Biochemist: What is the starting design, and how does it sit?

The target, the Photobacterium sulfur relay protein TusB: MLHMIFSSPFQNRALQQCMAQLLPGDEILLLQDGVVAATAPGQLESVLTQGVAVYALDTDLLARGLAGRVVSEVEVIDHNRFVELTVCHPNCMKWA

The binder, a nanobody numbered sequentially along its chain: QVQLQESGGGLVQAGGSLRLSCAASERLSSSYRVGWFRQAPGREREFLAQISWFNGKAYYAESVKDRTTISRDNAKNTVYLEMNNLNADDTGIYFCAAYRGPDRVGEEYYDYWGQGTQVTVSS

Predicted complex (target, then binder):
């Protein structure tokens, strides 16, 4: 399943709740204010240490001035790669 | 599918410099990392440098970081490797390679490889 996170981990618990429900093969996609988590390694530590893939949308990072602060373990993606991820996963879950 | 073509190899005098180019067959997205490797005769392939297509952040092998620069030109879809103060140990085949993903160490993460360009350093 692809979990799409739309809100900052500093605004609500959406990311934390998502991480508690991950199953093998699930992936995380950070969008909109959710990309703030890509600059906060403590927020992602448990899932990154488990080898869970974490993605962040490039345009959302750029709009927030975060391009230089993305942690090395997060894959920055463009819109085409985002579409590919939604095709690769039959189900998507939105967290806001 | 990304194809990579190195150029700029050849014979160089010791103490001189090299500038290699790597042209990608298509426009690279933000997900790409592009790296340079080299292989001296009878040795394992060695990482030299990597650049992020998203923000241009660069990583260098410790052994060469003081004399090496990786750069990119988005408009030309090209990555460059410059290395100064060459010596005989810099002789080998230089490879351009690319993958999509986060920053990773190791050639096993690179999916696309150029054919390589020979650099020979003479005294």
């Amino acid at each position: 399943m692809l979990h799409m996170i739309f809100s900052s981990p500093f605004q609500n618990r959406a990311l934390q709740q998502c991480m508690a429900q991950l199953l093998p093969g699930d992936e995380i996609l950070l969008l909109q204010d959710g990309v703030v988590a890509a600059t906060a390694p403590g927020q992602l530590e448990s899932v990154l240490t488990q080898g869970v893939a974490v993605y962040a949308l490039d345009t959302d990072l750029l709009a927030r001035g975060l391009a230089g602060r993305v942690v090395s373990e997060v894959e920055v993606i463009d819109h085409n790669r985002f579409v590919e991820l939604t095709v690769c996963h039959p189900n998507c879950m939105k967290w806001a | 599918q990304v194809q990579l073509q190195e150029s700029g190899g050849g014979l160089v005098q010791a103490g001189g410099s090299l500038r290699l180019s790597c042209a990608a067959s298509e426009r690279l997205s933000s997900s790409y990392r592009v790296g340079w490797f080299r292989q001296a005769p009878g040795r394992e392939r060695e990482f030299l440098a990597q650049i992020s297509w998203f923000n241009g952040k660069a990583y260098y092998a410790e052994s060469v970081k003081d004399r090496t620069t990786i750069s990119r030109d988005n408009a030309k879809n090209t990555v460059y490797l410059e290395m100064n103060n060459l010596n005989a140990d810099d002789t080998g085949i230089y490879f351009c390679a690319a993958y999509r993903g986060p920053d990773r160490v190791g050639e096993e993460y690179y999916d696309y490889w150029g054919q390589g360009t020979q650099v020979t350093v003479s005294s």

Structural biologist: All structures and binding changes here are computed, not measured. In CDR1, Ser30 hydrogen-bonds to target Asp58, and Ser31 to the target's Val76 backbone. In CDR2, Phe54 rests against target Asp58, Leu61, Leu62, Ala67 and Val76, while Asn55 bonds to the Ala67 backbone. In CDR3, Arg100 forms a salt bridge with target Glu84 near the like-charged Arg81, Pro102 lies against target Glu73 and Glu75, and Asp103 pairs backbones with target Ser72.

Biochemist: Could G101D strengthen binding?

Structural biologist: No, predicted binding falls sharply. Gly101 in CDR3 only grazes target Glu75, and with aspartate no reliable pose emerges. Crowding or charge repulsion could be responsible.

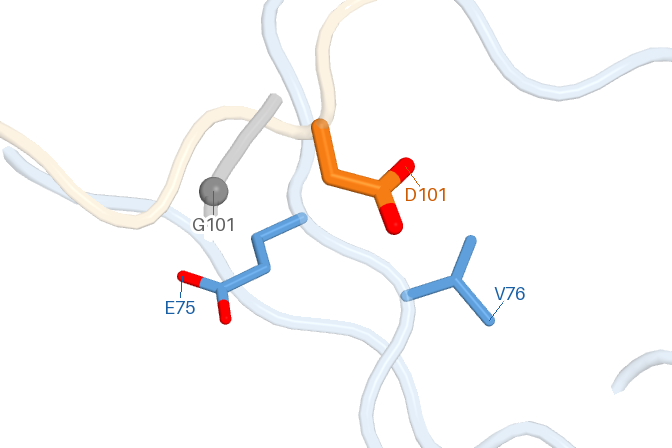
G101D near target Glu75 and Val76, with the old side chain gray, the new one orange and target residues blue. Only one of the repeated predictions is pictured each time, with dashes for its possible hydrogen bonds; the discussion ignores those that don't recur across predictions.

Biochemist: Is F54E a gain-of-affinity mutation?

Structural biologist: No, computed affinity drops steeply, and the pose becomes uncertain. Glutamate replaces a ring on a largely hydrophobic patch, which probably suits a charge poorly.

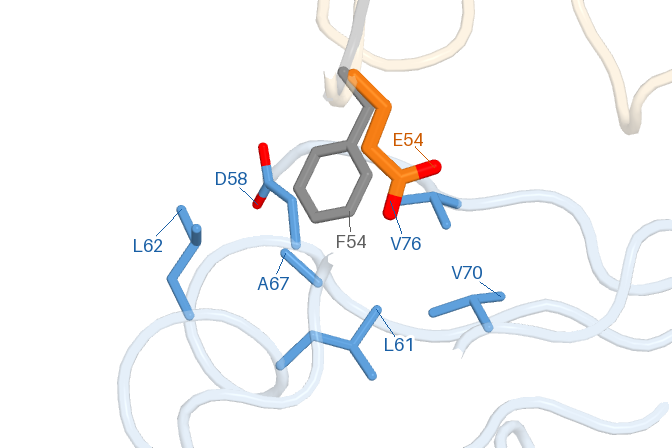
F54E, overlaid on the earlier pose, with target Asp58, Leu61, Leu62, Ala67 and Val76.

Biochemist: Which way does affinity move with S29T?

Structural biologist: Upward, in the prediction. Ser29 in CDR1 only brushes target Asp78, whereas threonine packs against it, plausibly through its extra methyl. Binder Ser31 also gains a hydrogen bond to target Glu75. This becomes the best design so far.

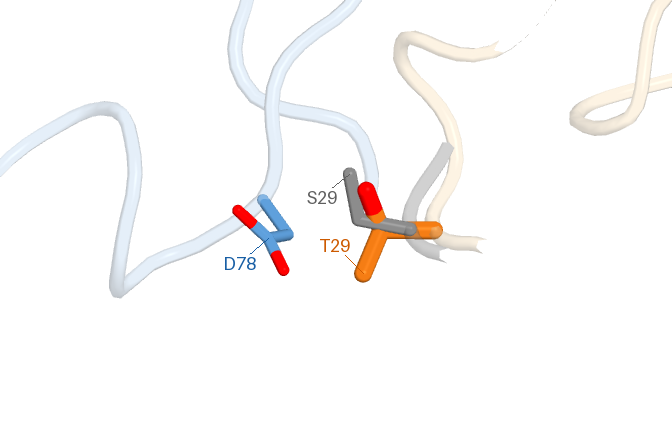
S29T beside target Asp78.

Biochemist: In what direction, if any, would G101A move binding?

Structural biologist: Far downward, as modelled, with no dependable pose. Alanine adds only an uncharged methyl near target Glu75, suggesting that this spot lacks room or needs glycine's backbone flexibility.

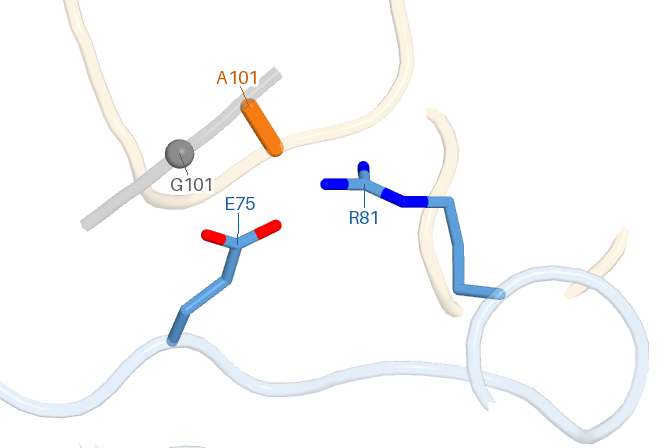
G101A with target Glu75 and Arg81.

Biochemist: Does the K57R mutant outperform the best design so far?

Structural biologist: Yes, it is predicted to. Lys57 in CDR2 has no lasting contact, but arginine hydrogen-bonds to the backbone of target Gly68 and Val70. Its guanidinium probably offers that loop better-placed donors. Binder Ser31 also pairs backbones with target Val76, Ser30 packs against that valine, and Arg100 against target Arg81. Arg57 is kept alongside Thr29.

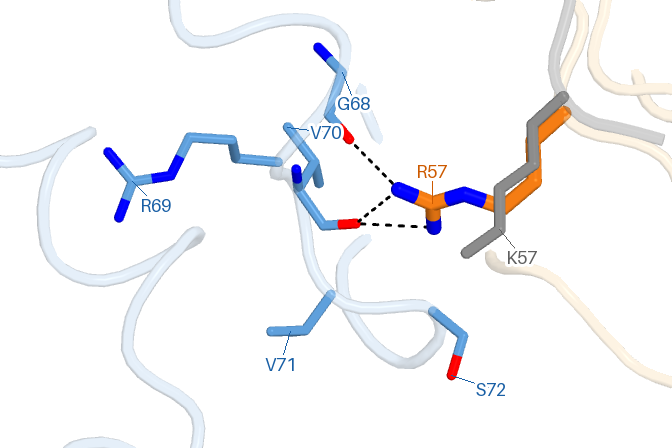
K57R along the target stretch from Gly68 to Ser72.

Biochemist: Could D103R boost binding?

Structural biologist: Yes, predicted binding improves, and the mutation is carried forward. Both residues pack against target Ser72 and share a backbone hydrogen bond with it, while binder Arg100 loses its packing against target Arg81. Those contacts don't explain the gain. Perhaps reversing the charge suits the acidic surroundings, including target Glu73 and Glu75.

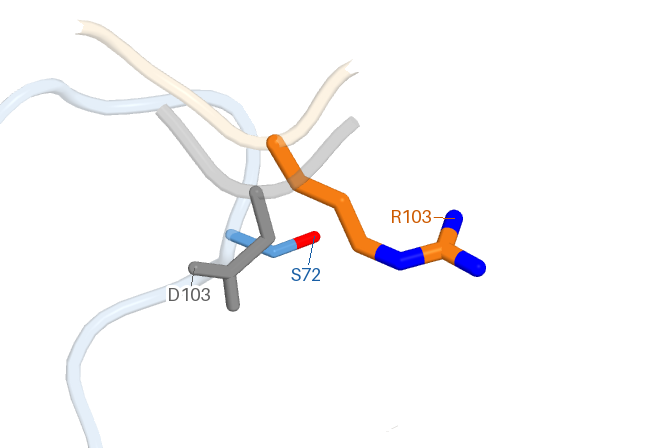
D103R beside target Ser72.

Biochemist: Does F54Y raise affinity?

Structural biologist: No, expected affinity plunges, and no convincing pose remains. Tyrosine keeps the ring but adds a hydroxyl, so the patch around target Leu61 and Leu62 seems intolerant of extra length or polarity.

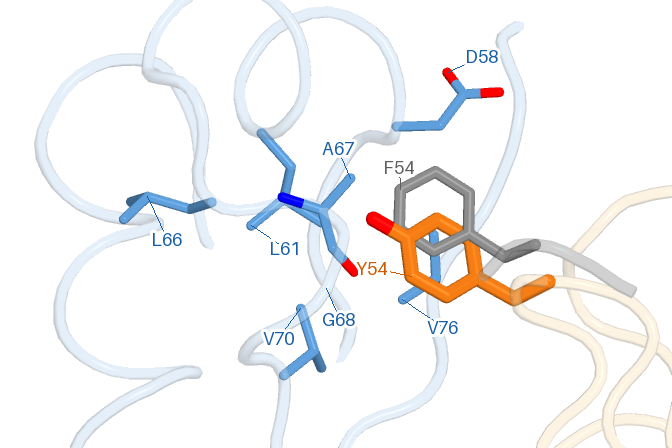
F54Y with target Asp58, Leu61, Leu66, Ala67 and Val76.

Biochemist: Where does P102N take affinity?

Structural biologist: Downward, by prediction. In the best design so far, Pro102 packs against target Glu73. Asparagine keeps that contact, bonds to the Glu73 backbone and packs against target Glu75, while binder Arg103 gains a bond to target Ser72. However, binder Ser31 loses its Glu75 contacts and its backbone pairing with target Val76. Proline's rigidity may support a fit worth more than the new bonds.

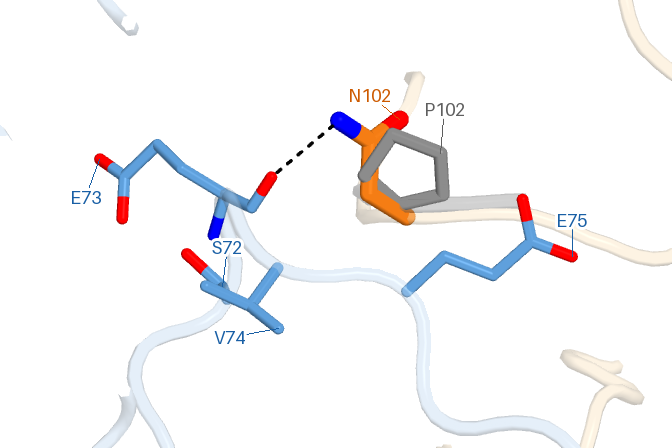
P102N along target Ser72, Glu73, Val74 and Glu75.

Biochemist: Would F54R shift binding either way?

Structural biologist: Steeply downward, as computed, leaving the pose unresolved. Arginine could in principle pair with target Asp58, but that apparently cannot replace phenylalanine's nonpolar packing.

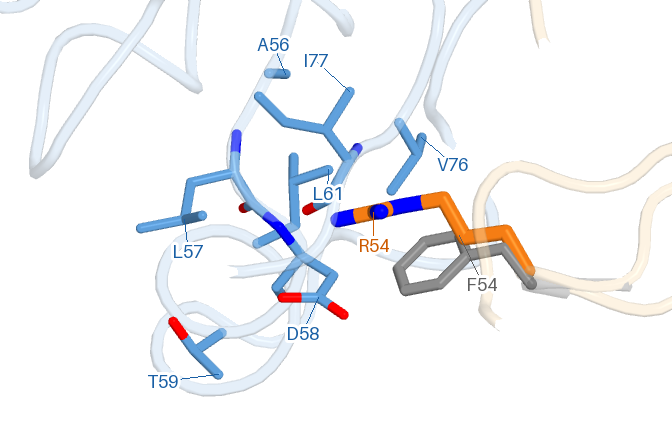
F54R, overlaid on the earlier pose, with target Asp58, Leu61 and Val76.

Biochemist: Does the Y99K mutant beat the best design so far?

Structural biologist: No, it is predicted to do far worse. Neither residue at this CDR3 position keeps steady contact with the target, yet binder Ser31 loses its contacts with target Glu75 and its backbone pairing with Val76. Tyr99 may brace the binding loops from within.

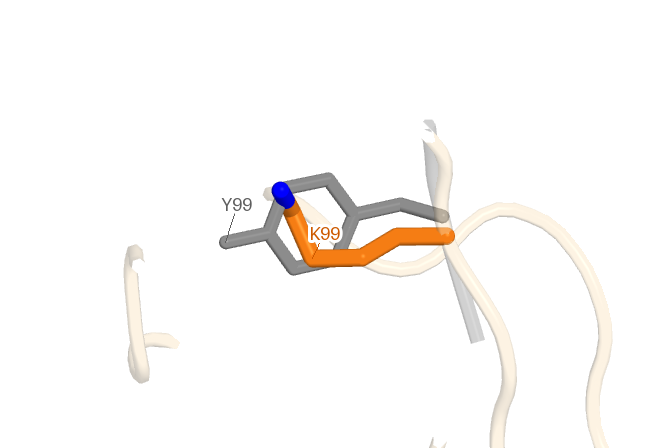
Y99K, with no target residue close enough to be drawn.

Biochemist: Could S31K tighten binding?

Structural biologist: No, modelled binding weakens greatly, with no trustworthy pose. Ser31 sits against the target's strand, bonding to Glu75 and the Val76 backbone. Lysine complements the glutamate's charge but is probably too long for so close an approach.

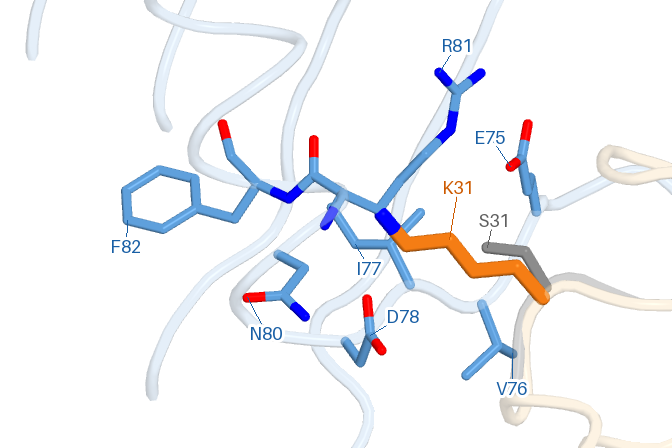
S31K, overlaid on the earlier pose, with target Glu75, Val76, Asp78 and Arg81.

Biochemist: Is F54K an affinity gain?

Structural biologist: No, it is a large predicted loss, and the binder finds no settled placement. Lysine's flexible, charged chain presumably cannot cover the target's leucines and Val76 as a flat ring does.

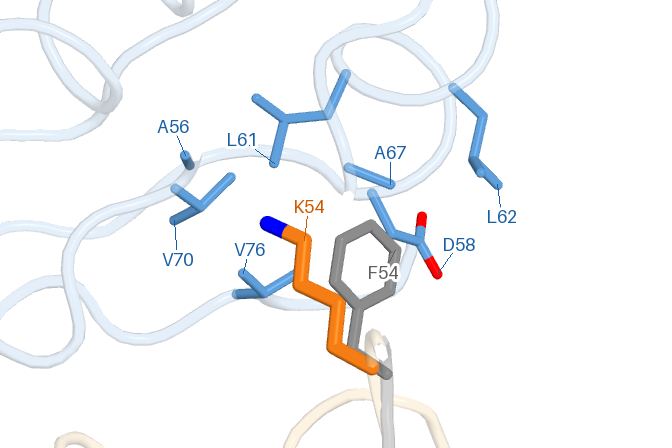
F54K, overlaid on the earlier pose, with target Asp58, Leu61, Leu62, Ala67 and Val76.

Biochemist: Which direction does affinity go with S30W?

Structural biologist: Sharply downward in the prediction, without a credible pose. Ser30 nestles against target Asp58 and hydrogen-bonds to it. Tryptophan removes that hydroxyl and likely crowds the site.

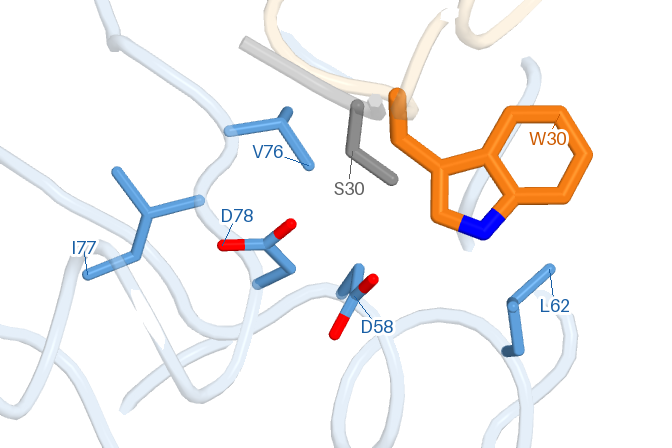
S30W with target Asp58, Leu62, Val76, Ile77 and Asp78.

Biochemist: How, if at all, would Y59W move binding?

Structural biologist: Predicted binding stays about level. Either ring at this CDR2 position packs against target Ser72, although binder Arg57 loses its bond to target Gly68. The larger ring seems tolerated without adding anything, so Tyr59 stays.

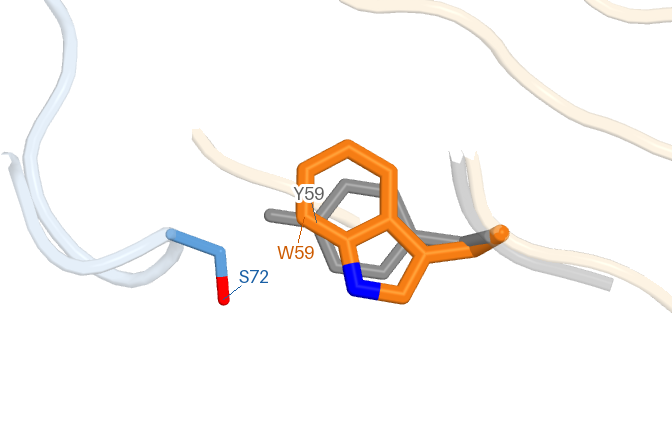
Y59W beside target Ser72.

Biochemist: Does the S31W mutant surpass the best design so far?

Structural biologist: No, its computed binding is far weaker, and its placement is unclear. Like lysine, tryptophan is probably too large where serine bonds to target Glu75 and Val76.

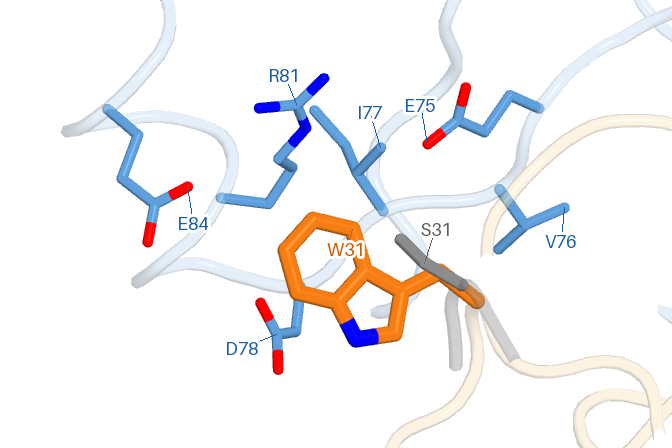
S31W with target Glu75, Val76, Asp78, Arg81 and Glu84.

Biochemist: Could F54S enhance binding?

Structural biologist: No, expected binding drops heavily, and the pose is again in doubt. Serine is small and uncharged, so simply losing the ring's cover over the target's hydrophobic patch appears costly.

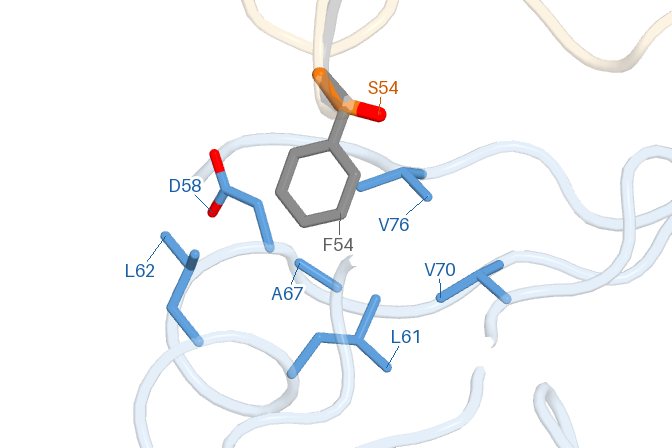
F54S, overlaid on the earlier pose, with target Asp58, Leu61, Leu62, Ala67 and Val76.

Biochemist: Is G101K an affinity-raising mutation?

Structural biologist: No, predicted affinity falls a long way, with no secure pose. Acidic, neutral and basic replacements all fare badly beside target Glu75, which points to space or backbone shape rather than charge.

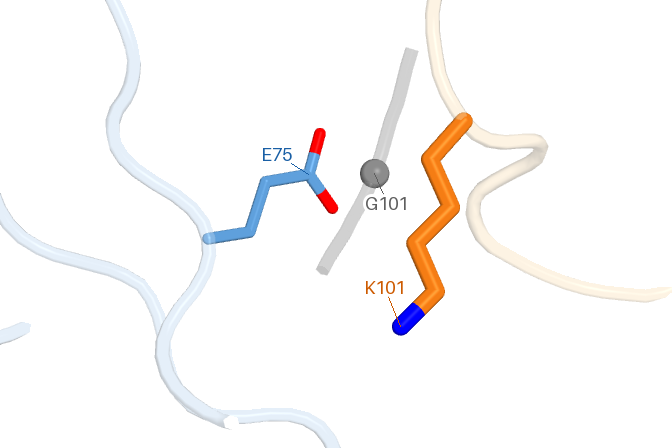
G101K beside target Glu75.

Biochemist: Which design comes out best overall?

Structural biologist: The one combining S29T, K57R and D103R. It is predicted to bind far better than the start, with a confidently modelled interface.

Its sequence: QVQLQESGGGLVQAGGSLRLSCAASERLTSSYRVGWFRQAPGREREFLAQISWFNGRAYYAESVKDRTTISRDNAKNTVYLEMNNLNADDTGIYFCAAYRGPRRVGEEYYDYWGQGTQVTVSS

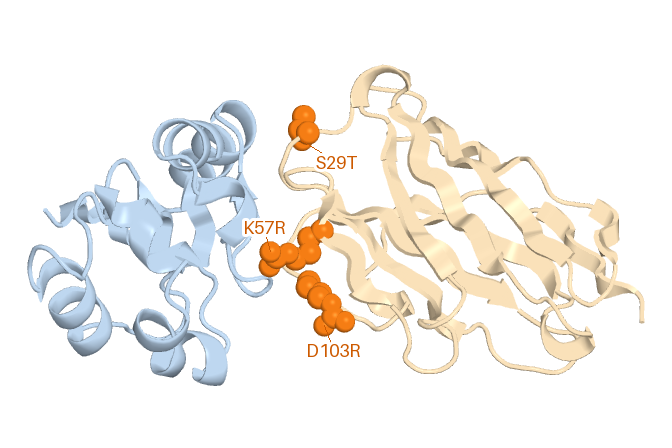
The final complex, with the target pale blue, the binder pale orange and the changed side chains as orange spheres.

Biochemist: So what does this target want from a binder?

Structural biologist: The predictions favor phenylalanine at binder position 54, covering the target's hydrophobic patch, and small serines at 30 and 31, bonding to target Asp58, Glu75 and Val76. Around these, they favor Thr29 against target Asp78, Arg57 reaching the target's Gly68 backbone, and Arg103 beside target Ser72, where either tyrosine or tryptophan at binder position 59 can pack. The bond from binder Asn55 to target Ala67 and the salt bridge from Arg100 to target Glu84 persist, though neither binder position is varied.

In CDR3, the predictions prefer keeping Tyr99, Gly101 and Pro102, probably for loop shape. They argue against polar or charged replacements at 54, bulk at 30 or 31, side chains at 101, and new contacts that come at the expense of Ser31's hold on the target's strand.